# Antibody variants against a bacterial GIY-YIG domain-containing protein

Target, a bacterial GIY-YIG domain-containing protein: MAFYVYIMTNKPRGTLYCGQTDDINRRAWEHRNRLIKGFTYKYNCQMLVWYAGFDTREAAIDRERQIKNWTRAWKIDLVEKTNPEWRDLATALI

Starting antibody Fv: VH: QVQLQQSGPRLVRPSQTLSLTCAISGDSVSNRRYEWSWIRQSPSRGLEWLGRTLRYSRWRNYYAVSVKSRITVNPDTSRNQFTLQLNSVTPEDTALYYCAREYSDLDTIGTFDYWGQGTLVTVSS VL: QSALTQPASVSGSPGQSITISCTGTSSDIGLYEYVSWYQQHPDKAPKVLLYDVSKRPSGVSSRFSGSKSGNTASLTISGLQAEDQADYHCSSEDSNDEVVFGGGTKLTVL

Here is the predicted structure of the unmutated complex.
């Protein structure tokens, strides 16, 4: 079972949320449909703009903690390395 | 304590370039947590955001559509300041010009928490 | 011509509550939570009162509160005081990454 760290946003360079999951397809769908109350619901973060897979939950949790402590600029730099046009990556998940 | 100190000429002739400087104390222009903007104010249009400069992996600039063909905002890390250049000015560019620090966090953008003192620039012949 | 619509003026007596509206569109206030409010006294730079619709910076009185509904944000000033007499500006960031301001509201304390 793969584990994932991901970043959600409401627009390019908008409000950013970093989370962790073991089911990236379901989690992205849940955020897009506003089914999870909390930060992403409050700030309308419906777009999956970055994710990475991990072999263990511990590795994913460690990476999530690391990214959460980054400045906003570092998170934006991370997204733009692989997704410079800020596309919703959930549309490619099936 | 953060302070923004503006300087530059107060009278500019039509078709010339308006140039203003904003010197920063108590923070760094290269601080990745903040963005640095120019905003102007006139009786007819109120407050207008003109553009911003910010430091990601590289310097980036974003400009209002209304002025993007004429504006440049430049950071200067060695002097800890940033500048506004507005080319080809007309009397409609007469306004009170402010520099401002744009507070940016995980859950907020577009908020100006420190402002310069303002510079009234008159464009007339 | 501002992108956000505010009343030109409002007035109130000391001790009253007043509300200033800021109406935008579904591509700015209706879409995002990036509403800020600024107080500007004569011959002074604006000073931020609220951000993210309703959050107060440190040092801003709890008499200032904010909300939004649909495309309209509101600033409420309770317990009106003479020093609240000023211009008030709202702002939002829109879907084009531009900061847009309201036209400003002159508050008179009678």
């Amino acid at each position: 079972m793969a584990f994932y760290v991901y970043i959600m946003t409401n627009k390019p360079r908008g409000t950013l949320y970093c989370g962790q999951t073991d089911d990236i397809n379901r989690r992205a769908w849940e955020h897009r449909n506003r089914l999870i109350k909390g930060f992403t619901y409050k700030y309308n973060c419906q777009m999956l703009v970055w994710y990475a897979g991990f072999d263990t939950r511990e590795a994913a949790i460690d990476r999530e903690r690391q990214i959460k402590n980054w400045t906003r600029a570092w998170k934006i730099d991370l997204v733009e390395k692989t997704n410079p046009e800020w596309r919703d990556l959930a549309t490619a998940l099936i | 304590q953060v302070q923004l100190q503006q300087s530059g000429p107060r009278l500019v002739r039509p078709s010339q370039t308006l140039s203003l400087t904003c010197a920063i104390s108590g923070d760094s222009v290269s601080n990745r947590r903040y963005e640095w903007s120019w905003i102007r104010q006139s009786p007819s249009r109120g407050l207008e955001w003109l553009g911003r400069t910010l430091r990601y992996s590289r310097w980036r600039n974003y400009y209002a559509v209304s002025v993007k063909s004429r504006i440049t905002v430049n950071p200067d890390t060695s002097r800890n300041q940033f500048t506004l250049q507005l080319n080809s000015v007309t009397p409609e560019d007469t306004a009170l010009y402010y520099c401002a620090r744009e507070y940016s966090d995980l859950d907020t953008i577009g908020t100006f928490d420190y402002w310069g003192q303002g510079t009234l620039v008159t464009v007339s012949s | 011509q501002s992108a956000l619509t505010q009343p030109a003026s409002v007035s109130g007596s000391p001790g009253q509550s007043i509300t200033i509206s800021c109406t935008g569109t579904s591509s700015d206030i209706g879409l995002y939570e990036y509403v800020s409010w600024y107080q500007q006294h004569p011959d002074k730079a604006p000073k931020v009162l609220l951000y993210d619709v309703s959050k107060r910076p440190s040092g801003v009185s709890s008499r200032f509160s904010g909300s939004k509904s649909g495309n309209t944000a509101s600033l409420t000033i309770s317990g009106l005081q003479a020093e609240d007499q000023a211009d008030y500006h709202c702002s939002s960031e829109d879907s084009n990454d531009e900061v847009v301001f309201g036209g400003g509201t002159k508050l008179t304390v009678l």

The site spans a target loop from N10 to T15, the adjoining strand residue L16, a helical patch bearing F39, K42 and Y43, and a helical stretch from R72 to E80. Broadly, the light chain faces the loop and the heavy chain faces the R72–E80 stretch, with both reaching Y43. Antibody residues are marked heavy-chain or light-chain and numbered sequentially along each chain; unmarked residues belong to the target.

All structures and binding outcomes here are predictions from a modeled interface, not measurements. Each step mutates the incumbent, the best design so far, and is compared with it.

Step 1. What does light-chain D97N, in CDR-L3, do to predicted binding? Result: Predicted affinity increases greatly, and the variant becomes the incumbent. The aspartate forms salt bridges with K11 and R13, whereas asparagine hydrogen-bonds to K11 and the backbone of P12. An amide can donate a hydrogen bond to a backbone carbonyl, which may suit this loop better than charge pairing does.

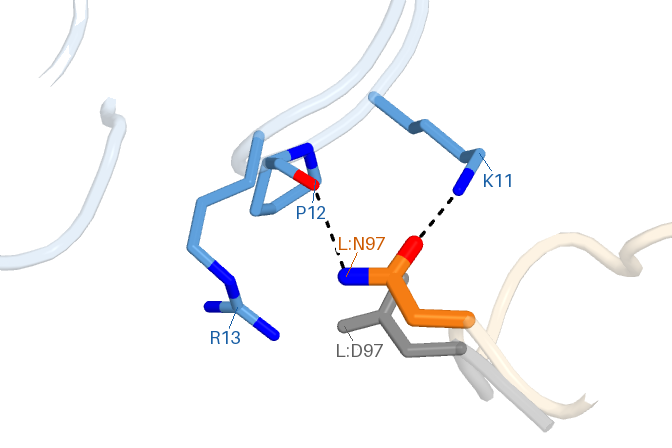
Light-chain D97N, with the old side chain gray, the new one orange, and target K11, P12 and R13 blue. Dashes in these pictures mark polar contacts in a single prediction; the text goes by what most predictions agree on, which may be fewer bonds.

Step 2. How does heavy-chain L106M, in CDR-H3, compare? Result: It scores about level with the incumbent and is not kept. Leucine only grazes T15, L16, R72 and K75, and methionine is similarly loose, brushing F39 in place of R72. Neither hydrophobic side chain appears to engage this spot firmly.

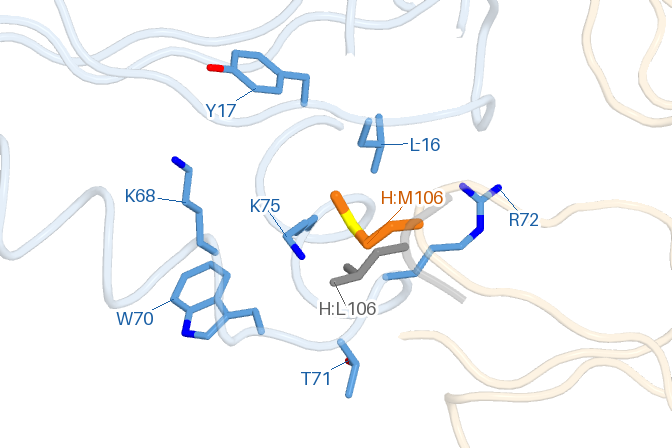
Heavy-chain L106M amid target residues including L16, R72 and K75.

Step 3. What follows from light-chain L31Q, in CDR-L1? Result: Predicted affinity is essentially unchanged, so the incumbent stays. Leucine makes glancing contact with N44, and glutamine adds only a light touch on N10. The position seems too peripheral for this change in polarity to matter.

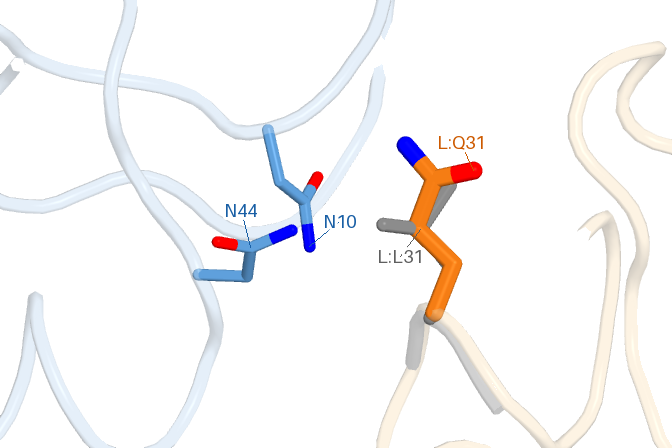
Light-chain L31Q beside target N10 and N44.

Step 4. How does heavy-chain I109F, in CDR-H3, fare? Result: It is predicted to impair binding and is dropped. Both side chains rest against R72, and heavy-chain D107 even gains a salt bridge to K75. The contacts do not explain the decline.

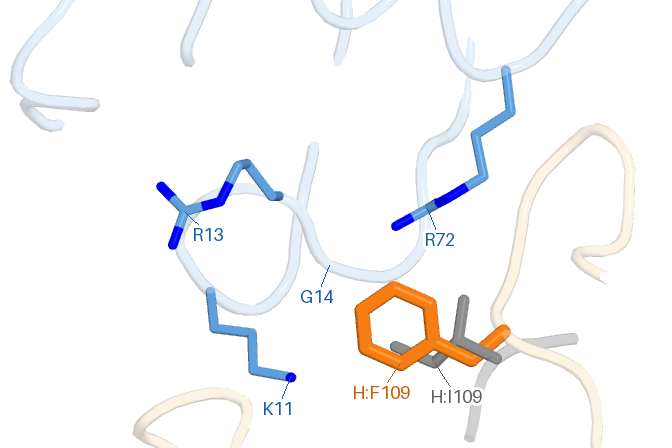
Heavy-chain I109F with target K11, R13, G14 and R72.

Step 5. What happens when heavy-chain R32M, in CDR-H1, accompanies light-chain Y32E, in CDR-L1? Result: The pair scores far below the incumbent and is discarded. Methionine preserves the arginine's packing against A73 and W74 but loses its salt bridge to D77. Glutamate gives up the tyrosine's packing on N10 and K11 without finding a lasting partner, and light-chain Y34 stops packing against K11. Either mutation, or both, could be responsible.

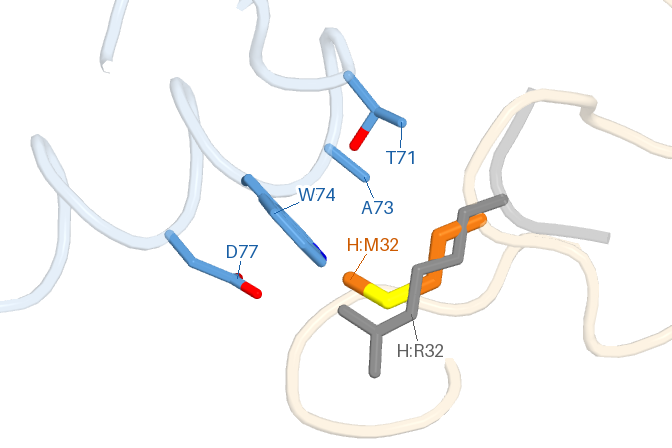
Heavy-chain R32M with target T71, A73, W74 and D77.

Step 6. What is the effect of heavy-chain L106D? Result: The mutation is predicted to improve binding and is carried forward. Where leucine sits loosely, aspartate forms a salt bridge with K75, lies against L16 and K75, and makes a backbone-to-backbone hydrogen bond with L16. Since methionine makes no difference here, a short acidic side chain near the target's positive charge is a plausible source of the gain.

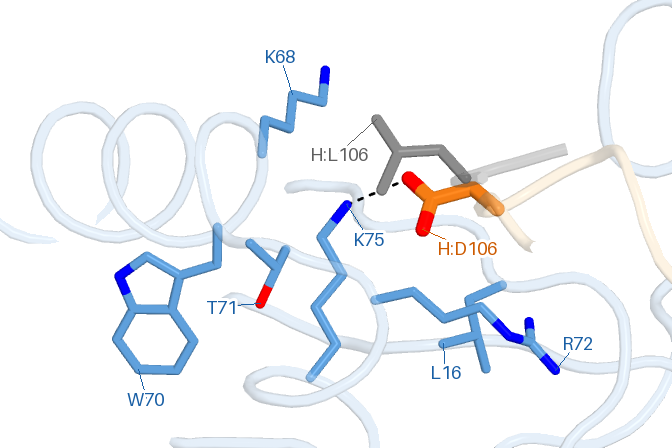
Heavy-chain L106D amid target residues including L16, R72 and K75.

Step 7. Does heavy-chain S104Q, in CDR-H3, shift the prediction? Result: The variant scores about the same as the incumbent, which remains. Serine now only skims R72, while the longer glutamine hydrogen-bonds to it. The cost of ordering a flexible side chain may offset that bond.

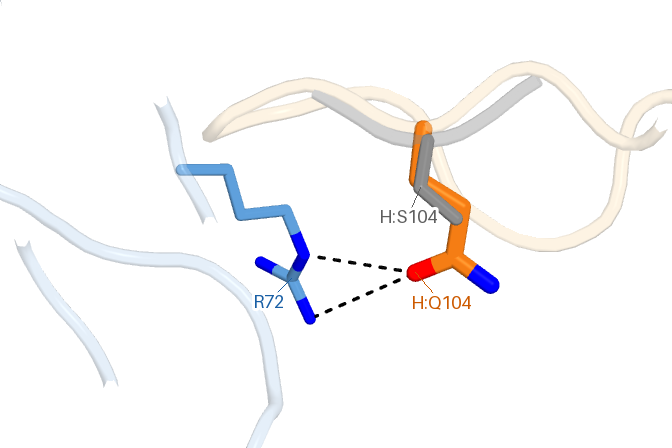
Heavy-chain S104Q beside target R72.

Step 8. What about its neighbor, heavy-chain D105N? Result: Predicted affinity holds steady, and the mutation is not adopted. A backbone hydrogen bond to R72 fades to a faint contact. Neither that bond nor the negative charge seems essential at this position.

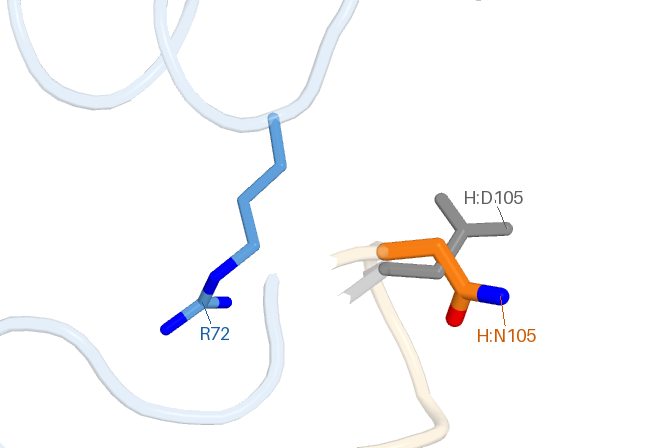
Heavy-chain D105N beside target R72.

Step 9. How do heavy-chain R60N, in CDR-H2, and heavy-chain S104D perform together? Result: Predicted affinity decreases, so neither is kept. Asparagine loses the arginine's salt bridge to E80 and has no stable target contact. The new aspartate, like serine, merely brushes R72, and heavy-chain R33 no longer rests on T71. The missing salt bridge is a likely contributor, though this pair does not isolate it.

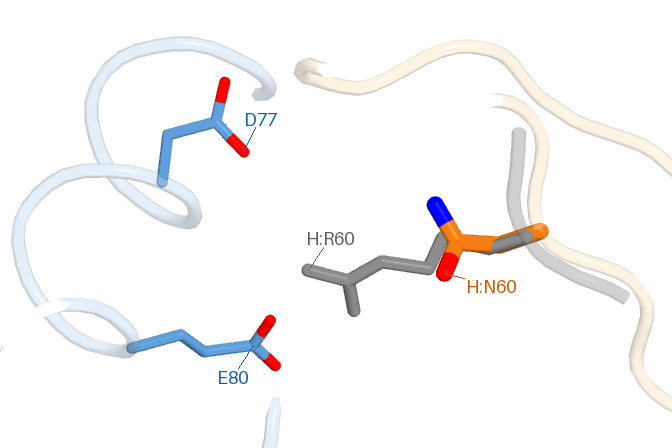
Heavy-chain R60N with target D77 and E80.

Step 10. What does heavy-chain Y56S, in CDR-H2, do? Result: It scores on a par with the incumbent and is set aside. Tyrosine leans on A73 and I76; serine keeps the A73 contact and hydrogen-bonds to D77. The salt bridge to D77 passes from heavy-chain R32 to heavy-chain R60, and light-chain L31 gains a backbone hydrogen bond to N44. Gains and losses appear to cancel.

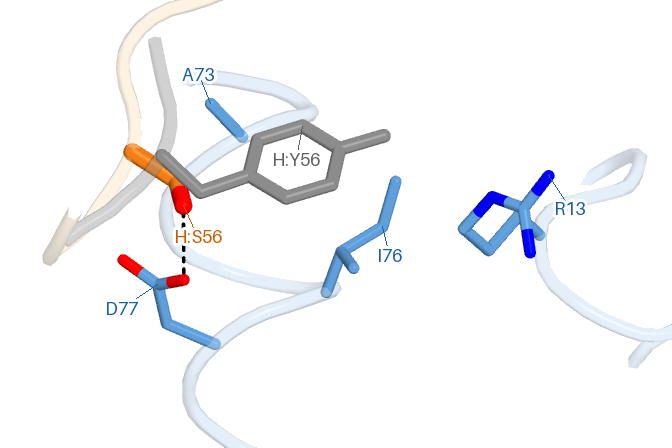
Heavy-chain Y56S with target R13, A73, I76 and D77.

Step 11. Where does heavy-chain S104M rank? Result: Predicted binding hardly moves, and the incumbent stands. Methionine grazes R72 just as serine does, although packing is lost between heavy-chain R33 and T71 and between heavy-chain I109 and R72. Together with step 7, this suggests a tolerant position.

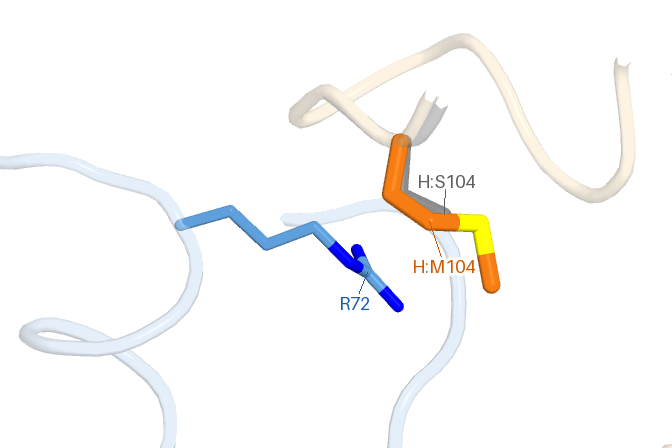
Heavy-chain S104M beside target R72.

Step 12. What comes of heavy-chain R60Y? Result: The variant scores below the incumbent, so arginine stays. Tyrosine still reaches E80, but with a neutral hydrogen bond in place of a salt bridge. This single mutation supports the inference from step 9 that the acidic end of this helix favors a positive partner.

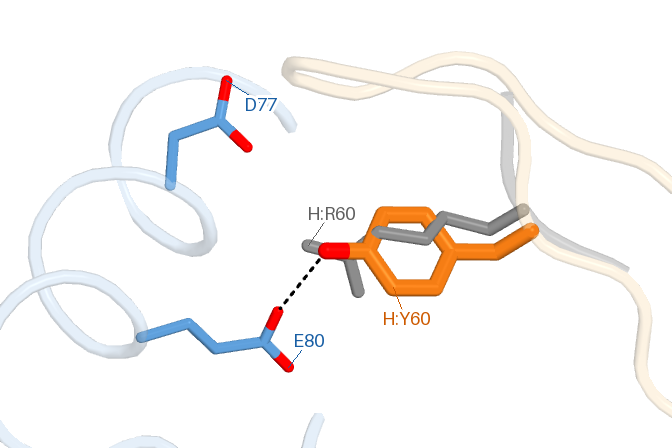
Heavy-chain R60Y with target D77 and E80.

Step 13. How does heavy-chain R55V, in CDR-H2, fare alongside heavy-chain D106P? Result: The combination is predicted to impair binding and is rejected. Valine, like arginine, has only marginal contact with A73. Proline, lacking both a charge and a backbone NH, loses the aspartate's bonds and packing with L16 and K75 and just skims R72. Heavy-chain S57 also loses a hydrogen bond to D77. The contacts point toward proline, but neither mutation is tested alone.

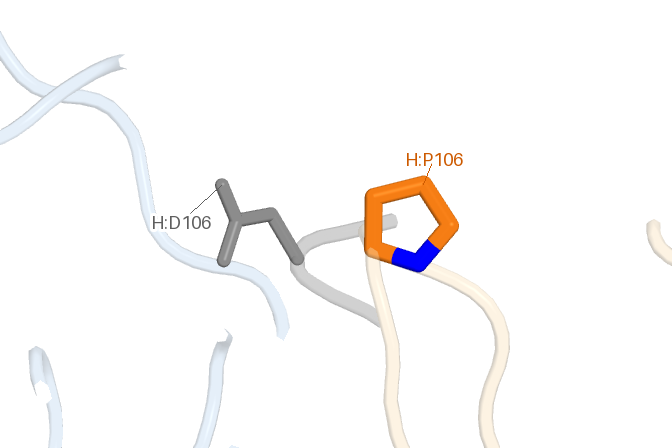
Heavy-chain D106P, with the old binder overlaid on the new pose and no target residue near enough to draw.

Step 14. What happens with heavy-chain Y56T plus light-chain E33G, in CDR-L1? Result: The pair scores above the incumbent and replaces it. Threonine keeps the A73 contact and trades packing on I76 for a hydrogen bond to D77, while heavy-chain R60 gains a salt bridge to D77. Glycine gives up the glutamate's contact with Y43, but light-chain Y34 now lies against Y43 and light-chain D52 forms a salt bridge with K42. Meanwhile, heavy-chain D106 loses its backbone bond to L16, and heavy-chain I109 its packing on G14 and R72. Smaller side chains may let neighbors settle closer, though the similar serine in step 10 brings no gain alone, and neither mutation can take sole credit.

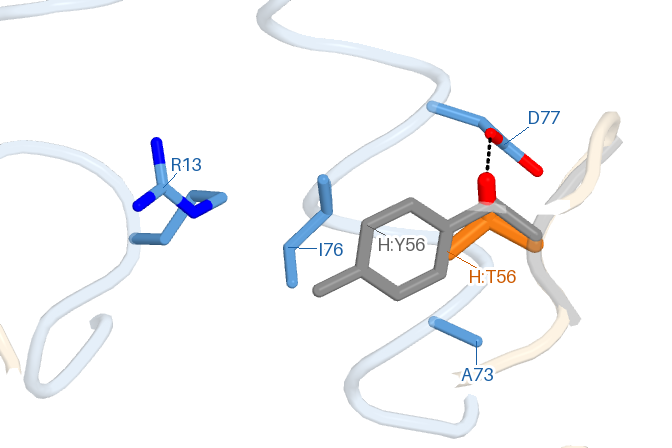
Heavy-chain Y56T with target R13, A73, I76 and D77.

Step 15. What do light-chain D94T and light-chain N97D, both in CDR-L3, do together? Result: Predicted affinity decreases sharply, and the incumbent is retained. Threonine loses a backbone hydrogen bond to K11. The restored aspartate forms salt bridges with K11 and R13 at the expense of the asparagine's packing on K11 and hydrogen bonds to K11 and P12. Heavy-chain D106 and I109 recover the contacts lost in step 14, without rescuing the variant. The outcome agrees with step 1, although threonine may share the blame.

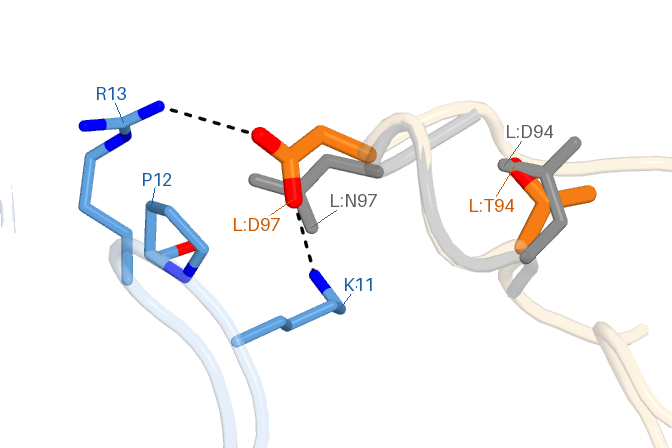
Light-chain N97D and D94T with target K11, P12 and R13.

Step 16. How does heavy-chain D106W compare? Result: It scores below the incumbent and is not kept. Aspartate here forms salt bridges with R72 and K75, contacts L16 and makes a backbone hydrogen bond to T15. Tryptophan instead lies against W70 and T71 and bonds backbone to backbone with R72, while heavy-chain R32 loses its A73 packing and D77 salt bridge. Added bulk apparently cannot replace the charge pairing.

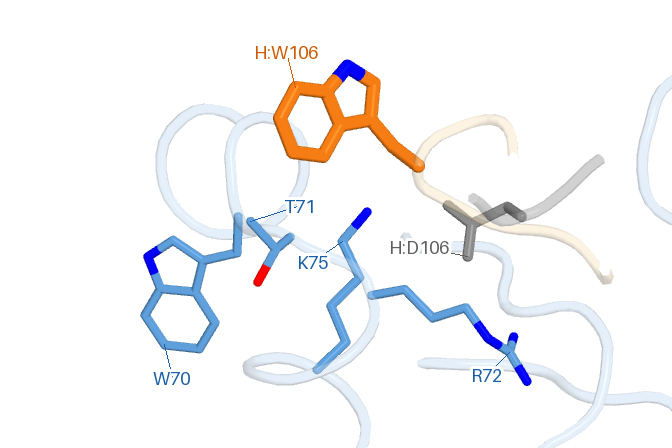
Heavy-chain D106W, with the old binder overlaid on the new pose, near target W70, T71, R72 and K75.

The best design overall comes from step 14 and scores far above the start, with a confidently predicted interface. It carries heavy-chain Y56T and L106D and light-chain E33G and D97N.

Final Fv: VH: QVQLQQSGPRLVRPSQTLSLTCAISGDSVSNRRYEWSWIRQSPSRGLEWLGRTLRTSRWRNYYAVSVKSRITVNPDTSRNQFTLQLNSVTPEDTALYYCAREYSDDDTIGTFDYWGQGTLVTVSS VL: QSALTQPASVSGSPGQSITISCTGTSSDIGLYGYVSWYQQHPDKAPKVLLYDVSKRPSGVSSRFSGSKSGNTASLTISGLQAEDQADYHCSSEDSNNEVVFGGGTKLTVL

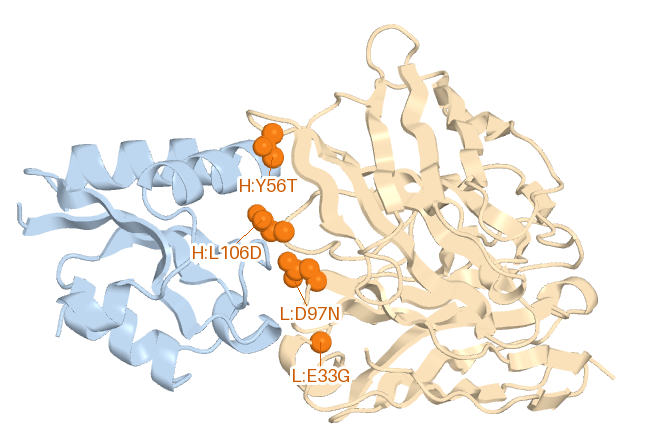
The whole final complex, with the target pale blue, the binder pale orange, and side chains that differ from the start as orange spheres.

Against this target, the predictions favor charges matched along the R72–E80 helix: aspartate at heavy-chain 106 for R72 and K75, arginine at heavy-chain 60 for D77 and E80, and probably arginine at heavy-chain 32 for A73, W74 and D77. At the K11–R13 loop, despite its positive charge, they favor neutral asparagine at light-chain 97. Light-chain Y32, Y34, E93 and D94 also hold the region around K11 in the model. Small residues at heavy-chain 56 and light-chain 33 are favored as a pair, while heavy-chain 104 and 105 and light-chain 31 tolerate the single mutations tried.

The predictions argue against aspartate at light-chain 97, phenylalanine at heavy-chain 109, tryptophan at heavy-chain 106, and removing the charge at heavy-chain 60. On evidence from paired mutations only, they also disfavor proline at heavy-chain 106 and the combination of heavy-chain R32M with light-chain Y32E.